The target was a DUF4839 domain-containing protein from Streptomyces: MITAQNSPEFAALLKAAPCGEANVNFATEHEGQTVAFDGSIRHMAAHADDQTRYDFLLGPGDKGPQTTDGPNFKYEDVNTGNLHLTGKEVPATIAVGDEFRFIAEVIEFNTAQCLFRLAPVSTETR

The starting binder was a nanobody: QVQLQESGGGLVQPGGSLRLSCAASGTISKDSMVGWYRQAPGKERELVASINIFDFPQYAESVEGRFTISRDNVKNTLYLQMNSLKPEDTAMYYCRDYASESWGQGTQVTVSS

Predicted starting complex, target first:
Amino acid sequence: MITAQNSPEFAALLKAAPCGEANVNFATEHEGQTVAFDGSIRHMAAHADDQTRYDFLLGPGDKGPQTTDGPNFKYEDVNTGNLHLTGKEVPATIAVGDEFRFIAEVIEFNTAQCLFRLAPVSTETR
Amino acid sequence: QVQLQESGGGLVQPGGSLRLSCAASGTISKDSMVGWYRQAPGKERELVASINIFDFPQYAESVEGRFTISRDNVKNTLYLQMNSLKPEDTAMYYCRDYASESWGQGTQVTVSS
Repeated sequence: MITAQNSPEFAALLKAAPCGEANVNFATEHEGQTVAFDGSIRHMAAHADDQTRYDFLLGPGDKGPQTTDGPNFKYEDVNTGNLHLTGKEVPATIAVGDEFRFIAEVIEFNTAQCLFRLAPVSTETR
Repeated sequence: QVQLQESGGGLVQPGGSLRLSCAASGTISKDSMVGWYRQAPGKERELVASINIFDFPQYAESVEGRFTISRDNVKNTLYLQMNSLKPEDTAMYYCRDYASESWGQGTQVTVSS
């Protein structure tokens, strides 16, 4: 499991702009590997017209949804069960601005959208 | 192949305002991030503001609260409203469409008393 503590490369990625060579290189080198980071939900939208499935944008740190600091991580087409919420006082609902420790699998980086696609493994309260 | 043309730069006093425009020669994909970058002499280009595919604006910390990015999909134009300009904002400003990998030629913004 890759973290900012055990990977200088990942630590640098979390501070980089949302689009660039660092994103492409990390996704290429670590496809299928698991990362963990403290972050927040930047955006939620229904996936297609299904109100039970969402696209999420996540960002590292707690700088709010409008910063250009760090990647825009994307979970695509997930329900809240796919997040596997765990920890103390798990909330009944989730919203933009909520803060968690995200544990996720590296999927790919989309250079046109500048979105770093991840798949959720677990989501821990903090 | 999308071609981008920036306009609206100029010389302005500190505290002033400018509105930059970026006209596109073709349709910008709604699956593309678009943004404004700036480059001061001797520095790397830096992302100033962007709109992602969810029409969600993001800003560099140095300009948040002062700059506003927007777009008009009918006119195929991206805008950057710059308020409360500071000498540190002096740079060549570029727009970018990520799907087509296009840059504009830039428009100069100079903030000086």

The site combined the target's strand residues H43, A45, D55, L57, K74, C114 and L115 with loops at P18–C19, P65–D69, N72 and T111–Q113. The nanobody, numbered sequentially rather than by an antibody scheme, set CDR2 mainly against the strands and the P65–D69 loop, and CDR1 and CDR3 around the target's A112. All structures and binding effects here were computed, and none was tested experimentally. Each mutant was compared with the parent sequence, the best design up to that point.

The predicted verdict on S50K+F56I was greatly reduced binding. In the parent's CDR2, S50 had only grazed the target's T68, while F56 rested against its P65 and Q66. The mutant could not be placed reliably. A long, charged lysine may have been hard to accommodate, but the substitutions were not tested separately.

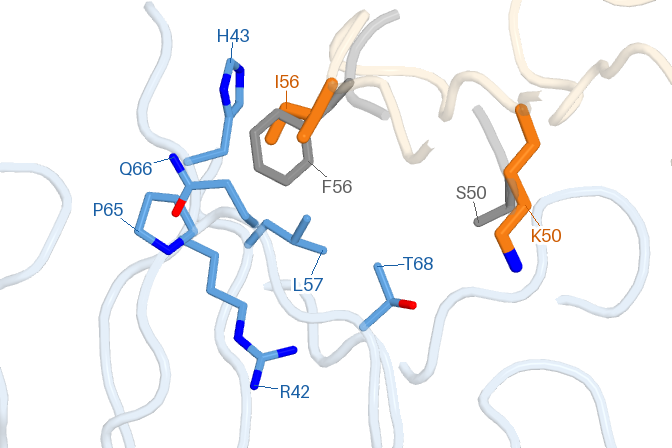
S50K+F56I near the target's P65, Q66 and T68, with old side chains in gray, new ones in orange and target residues in blue. Dashes in these pictures mark polar contacts in a single prediction; only those that persist from model to model count as bonds in the text.

Binding after S50D+F54D was predicted to be far worse than the parent's. The ring of F54, in CDR2, had lain across the target's H43, D55 and L57. No dependable complex emerged, though an aspartate there would plausibly lose nonpolar contact and be repelled by the target's D55.

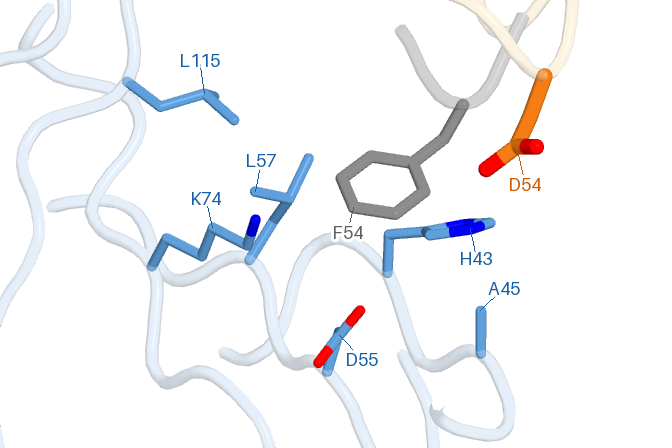
F54D, overlaid on the parent's pose, with the target's H43, D55 and L57.

With M33A+F56Y+A99G included, the binder was expected to underperform the parent. In CDR1, A33 kept methionine's backbone hydrogen bond to the target's A112 and its contacts with Q113 and C114. In CDR3, G99 skimmed A112 as alanine had. Y56 shifted toward the target's R42 and L57 and hydrogen-bonded to the Q66 backbone, but the binder's Q58 and Y59 lost their hold on Q66, suggesting a loosened grip on that loop.

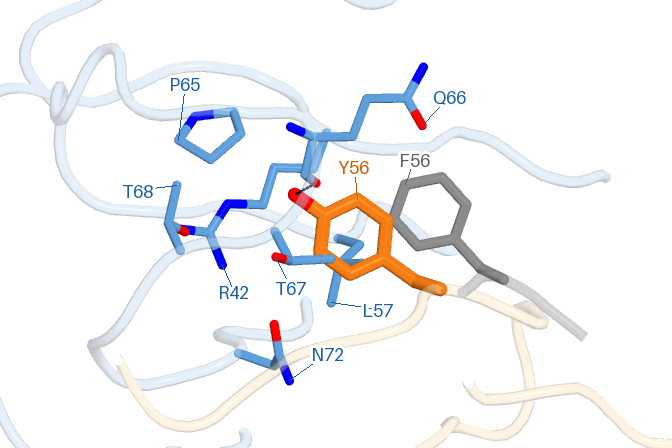
F56Y with the target's R42, L57, P65 and Q66.

Q58S+Y59H weakened predicted affinity severely. In CDR2, Q58 had lain against the target's Q66 and hydrogen-bonded to N72 and the T67 backbone, while Y59 paired its backbone with Q66 and T68. The mutant's position was uncertain, but serine was probably too short to span glutamine's partners.

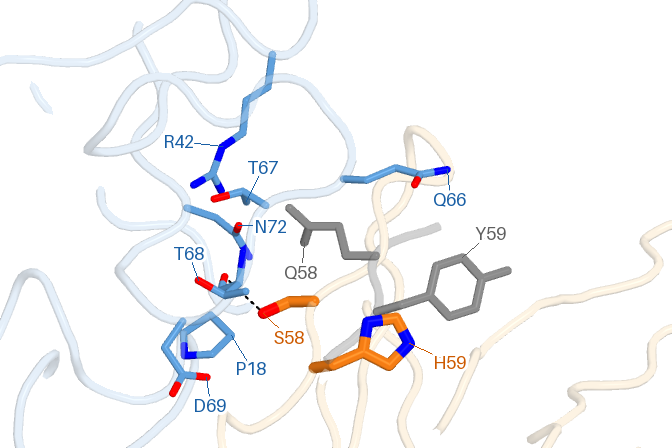
Q58S+Y59H with the target's Q66, T67, T68 and N72.

Introduced into the binder, S32E+N52Y left predicted affinity about the same. E32, in CDR1, stayed at the fringe of the target's A112. In CDR2, tyrosine replaced a marginal asparagine, hydrogen-bonding to the target's N72 and reaching C114 and L115. However, the binder's I53 lost Q113 and L115, and its A60 lost a hydrogen bond to T68, so gains and losses may have cancelled.

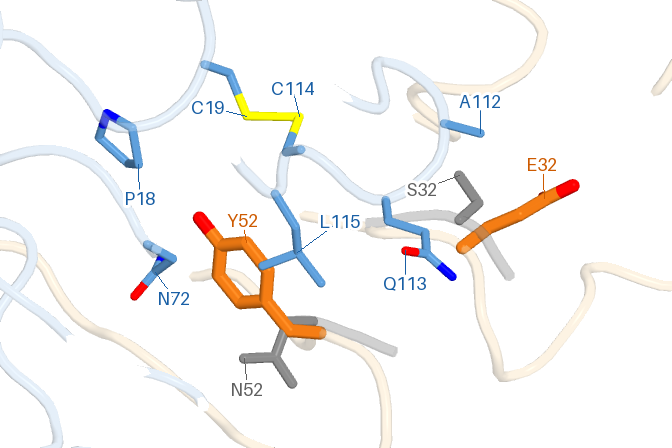
S32E+N52Y with the target's N72, A112, C114 and L115.

M33A+F56Y ranked below the parent in predicted binding. A33 again preserved methionine's contacts, and Y56 again turned toward the target's R42 and L57, now hydrogen-bonding to R42. The binder's Q58 and Y59 lost interactions with the target's Q66–T67 stretch. A99G was therefore not needed for the earlier decline, and the tyrosine's shift seemed a likely contributor, although M33A could not be cleared.

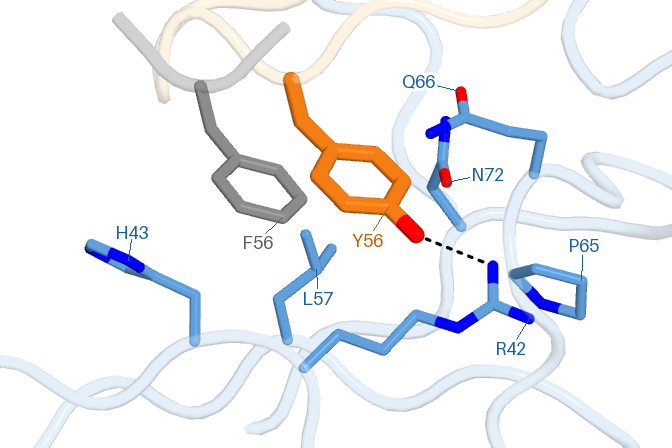
F56Y with the target's R42, H43, L57 and Q66.

For F56S+Q58L, the computed verdict was much poorer binding. Serine removed the ring that had covered the target's P65 and Q66, and leucine lacked the amide that had bonded to T67 and N72. With no trustworthy arrangement to inspect, either loss could have been responsible.

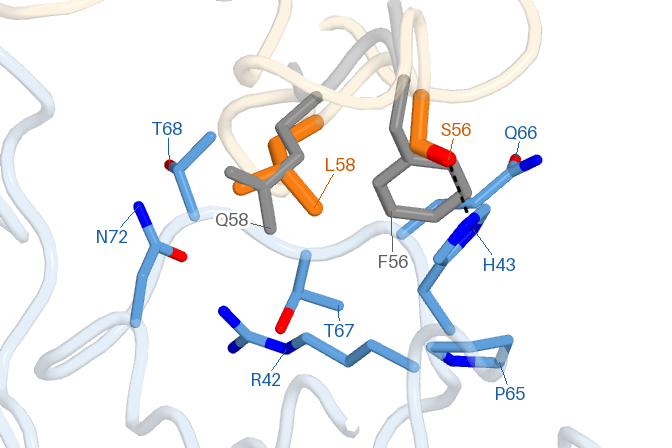
F56S+Q58L with the target's P65, Q66, T67 and N72.

After F54D+Q58Y+Y59D, modelled binding fell far short of the parent's. The substitutions altered both the residue covering the target's H43 and L57 and the pair holding its Q66–T68 stretch. Docking was inconclusive, though added negative charge may have been unwelcome near the target's D55 and D69.

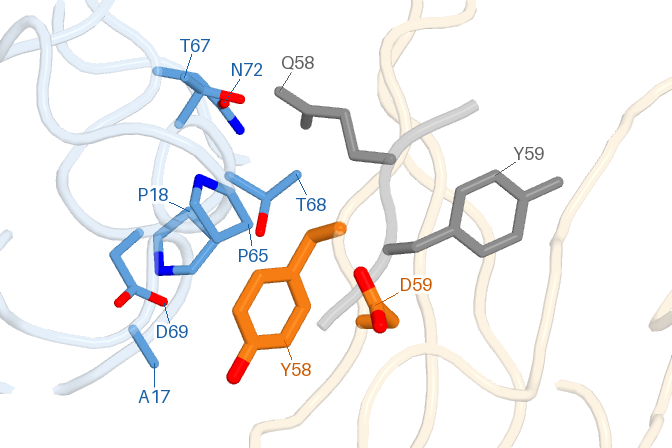
Q58Y+Y59D with the target's T67, T68, D69 and N72.

Carrying D31N+S32T, the binder was expected to track the parent closely. N31, like the aspartate before it, only brushed the target's A112 and Q113. T32 gained a hydrogen bond to the A112 backbone, but this edge of CDR1 apparently contributed too little to move the result, and the parent stayed.

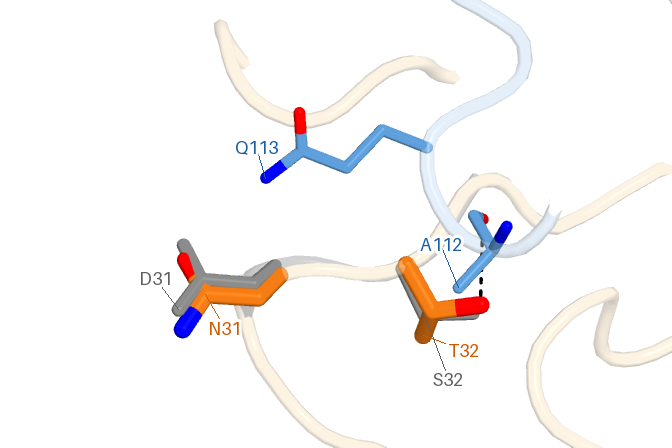
D31N+S32T with the target's A112 and Q113.

F54K+Q58K+Y59L sharply lowered predicted affinity, and the mutant found no convincing fit. Lysine at 54 might have complemented the target's D55, but it also brought charge toward L57 and K74. At 58, lysine could donate hydrogen bonds but could not accept them as glutamine's amide could.

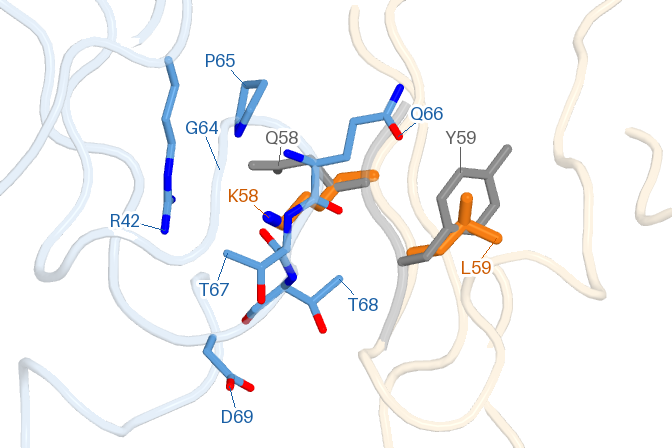
Q58K+Y59L, overlaid on the parent's pose, with the target's Q66, T67 and T68.

Introducing Q58L+A99S left computed affinity badly compromised, with the complex unresolved. A99 had made only glancing contact with the target's A112, and serine was a modest change. Suspicion therefore fell mainly on leucine, which was close to glutamine in size but unable to make its side-chain hydrogen bonds to the target's T67 and N72.

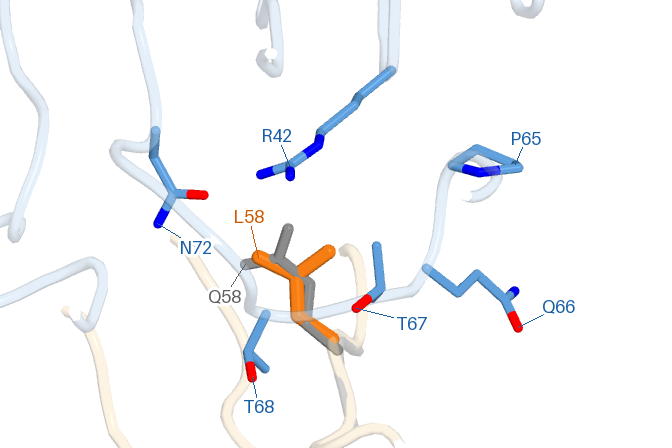
Q58L with the target's Q66, T67 and N72.

Against the parent, Q58T+Y59L stood far lower in predicted binding and gave no reliable placement. Threonine was polar but shorter than glutamine, so reach may have mattered as well as polarity. Leucine could in principle have kept Y59's backbone bonds to the target's Q66 and T68, though its own effect remained unknown.

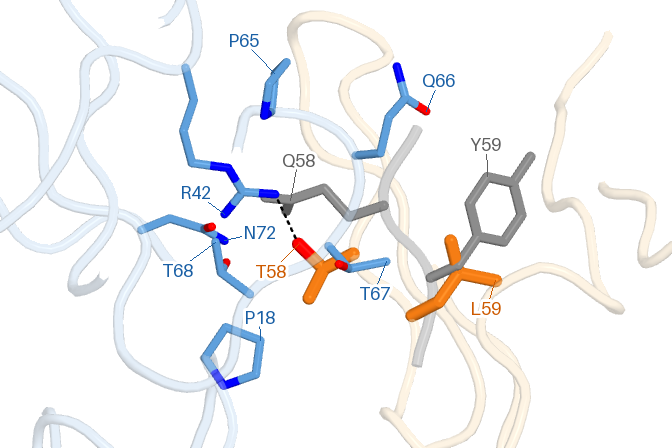
Q58T+Y59L with the target's Q66, T67, T68 and N72.

The predicted verdict on F56I+Y98N was greatly improved binding. I56 kept contact with the target's P65 and traded Q66 for H43. In CDR3, Y98 had leaned on the target's C19, A112 and C114, whereas the smaller N98 kept A112 and hydrogen-bonded to the T111 backbone. The binder's M33 picked up C19, while its F54 lost D55. Compact side chains may have let the surfaces settle together, though neither substitution could be credited alone. F56I had also appeared in the first mutant, which now made S50K the likelier culprit there. This mutant became the parent sequence.

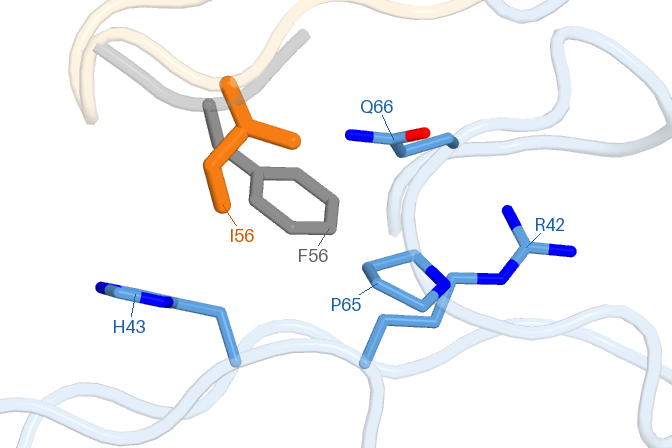
F56I with the target's H43, P65 and Q66.

Binding after F54L+A99F was computed to be far worse than the new parent's. Leucine replaced the ring lying on the target's H43 and L57, while phenylalanine added bulk where alanine had just reached A112. Crowding at 99 was possible, but the complex was too uncertain to show it.

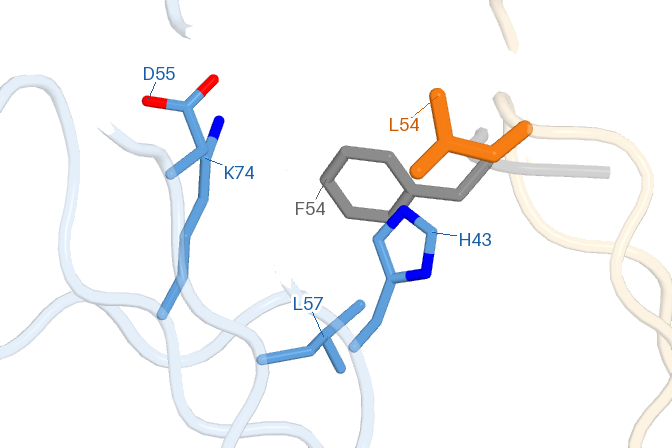
F54L, overlaid on the parent's pose, with the target's H43, D55 and L57.

With F54L+P57R+N98L, the binder was expected to trail the parent badly. Leucine at 98 could not reproduce asparagine's hydrogen bond to the target's T111. The binder's P57 had had little contact with the target's P65 and Q66, but its rigidity may have shaped CDR2. Without a credible docked structure, these explanations could not be separated from the effect of F54L.

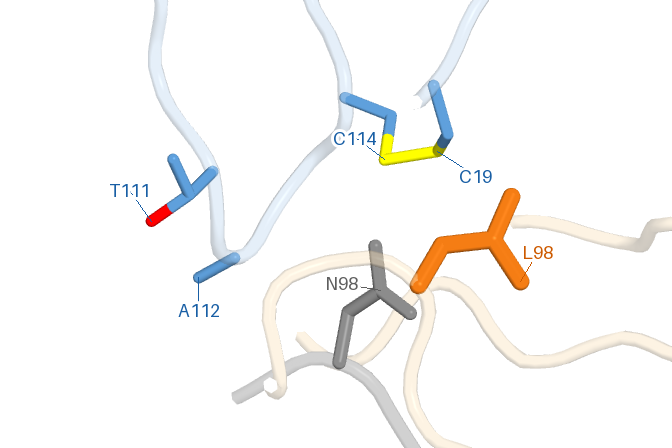
N98L, overlaid on the parent's pose, with the target's C19, T111, A112 and C114.

F54D+A99M cut predicted affinity steeply and left the binding position undetermined. Aspartate again replaced the ring over the target's H43 and L57, close to acidic D55, and methionine again enlarged the residue beside the target's A112. Both changes echoed earlier poor results.

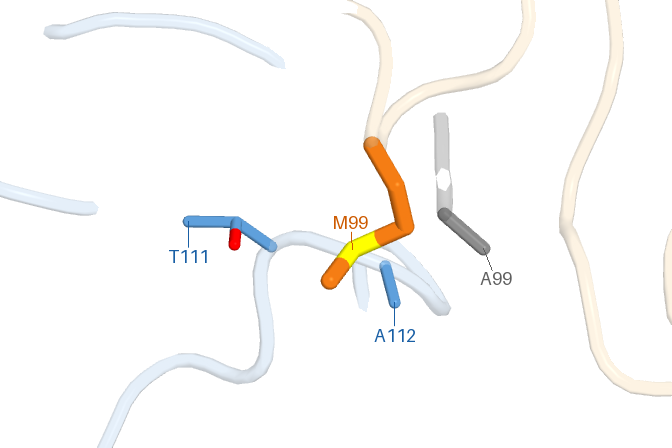
A99M, overlaid on the parent's pose, with the target's T111 and A112.

Introduced together, S32T+F54P+A99G improved predicted affinity. T32 sat more firmly against the target's A112, G99 stayed peripheral, and the binder's D31 gained a backbone hydrogen bond to the target's Q113. P54 kept H43 but lost L57, so an aromatic ring was not essential at 54. A closer CDR1 fit may have helped, although S32T had made little difference alongside D31N. All three substitutions passed into the parent sequence.

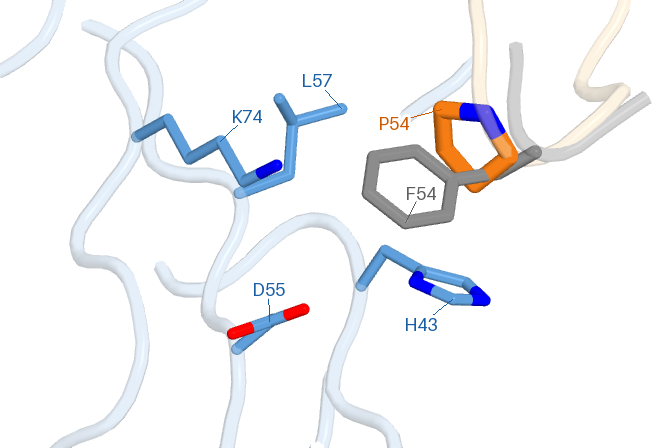
F54P with the target's H43, D55, L57 and K74.

N52I+P54F outperformed that parent in predicted binding. The restored phenylalanine kept the target's H43, recovered L57 and reached A45. I52 made only faint contact with the target's L57, N72 and Q113, and the binder's I53 lost Q113. Broader nonpolar coverage at 54 was the most visible explanation, though I52 may have contributed. Both substitutions were kept.

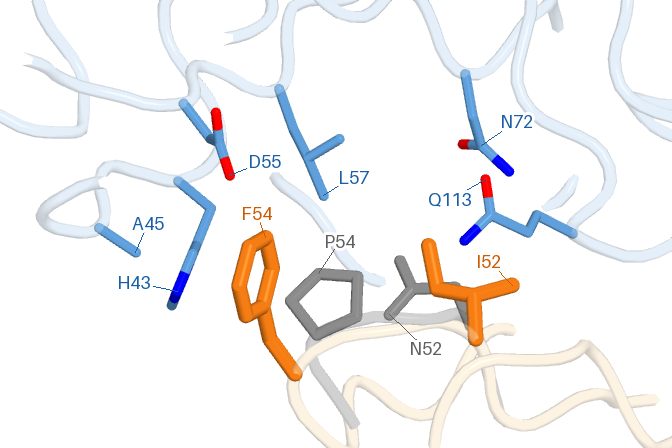
N52I+P54F with the target's H43, A45, L57 and N72.

That mutant was the best design overall. It differed from the start by S32T+N52I+F56I+Y98N+A99G, had a confidently modelled interface and was predicted to bind far better: QVQLQESGGGLVQPGGSLRLSCAASGTISKDTMVGWYRQAPGKERELVASIIIFDIPQYAESVEGRFTISRDNVKNTLYLQMNSLKPEDTAMYYCRDNGSESWGQGTQVTVSS

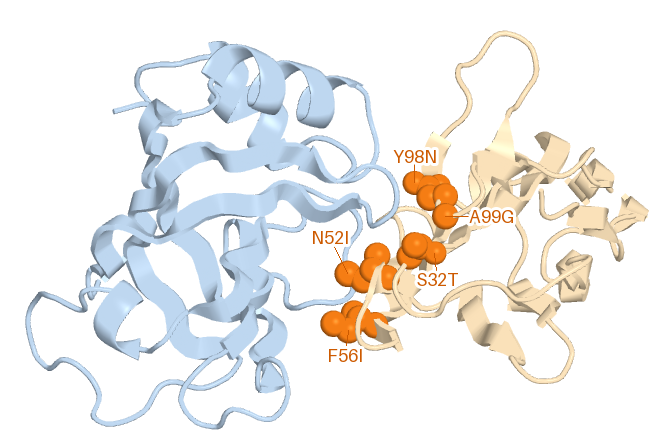
The whole final complex, with the target in pale blue, the binder in pale orange and side chains that differ from the start as orange spheres.

The predictions favored a binder that held the target's P65–T68 loop through CDR2. Glutamine at binder position 58 hydrogen-bonded to the loop's backbone and to N72, while Y59 and A60 added bonds through their own backbones. Every mutant that replaced Q58 fared far worse, though each carried other changes too.

Over the target's strands, the predictions favored nonpolar side chains: I53 against L115, phenylalanine at 54 across H43, A45 and L57, and a compact isoleucine at 56 between H43 and P65. Proline was tolerated at 54, whereas leucine appeared only in poor combinations. Around the target's T111–C114, they favored M33 with its backbone bond to A112, threonine at 32, a small hydrogen-bonding asparagine at 98, and glycine or alanine at 99.

The changes to avoid, all inferred from combined substitutions, were charge at binder positions 50 or 54, loss of glutamine at 58, tyrosine at 56 and bulk at 99.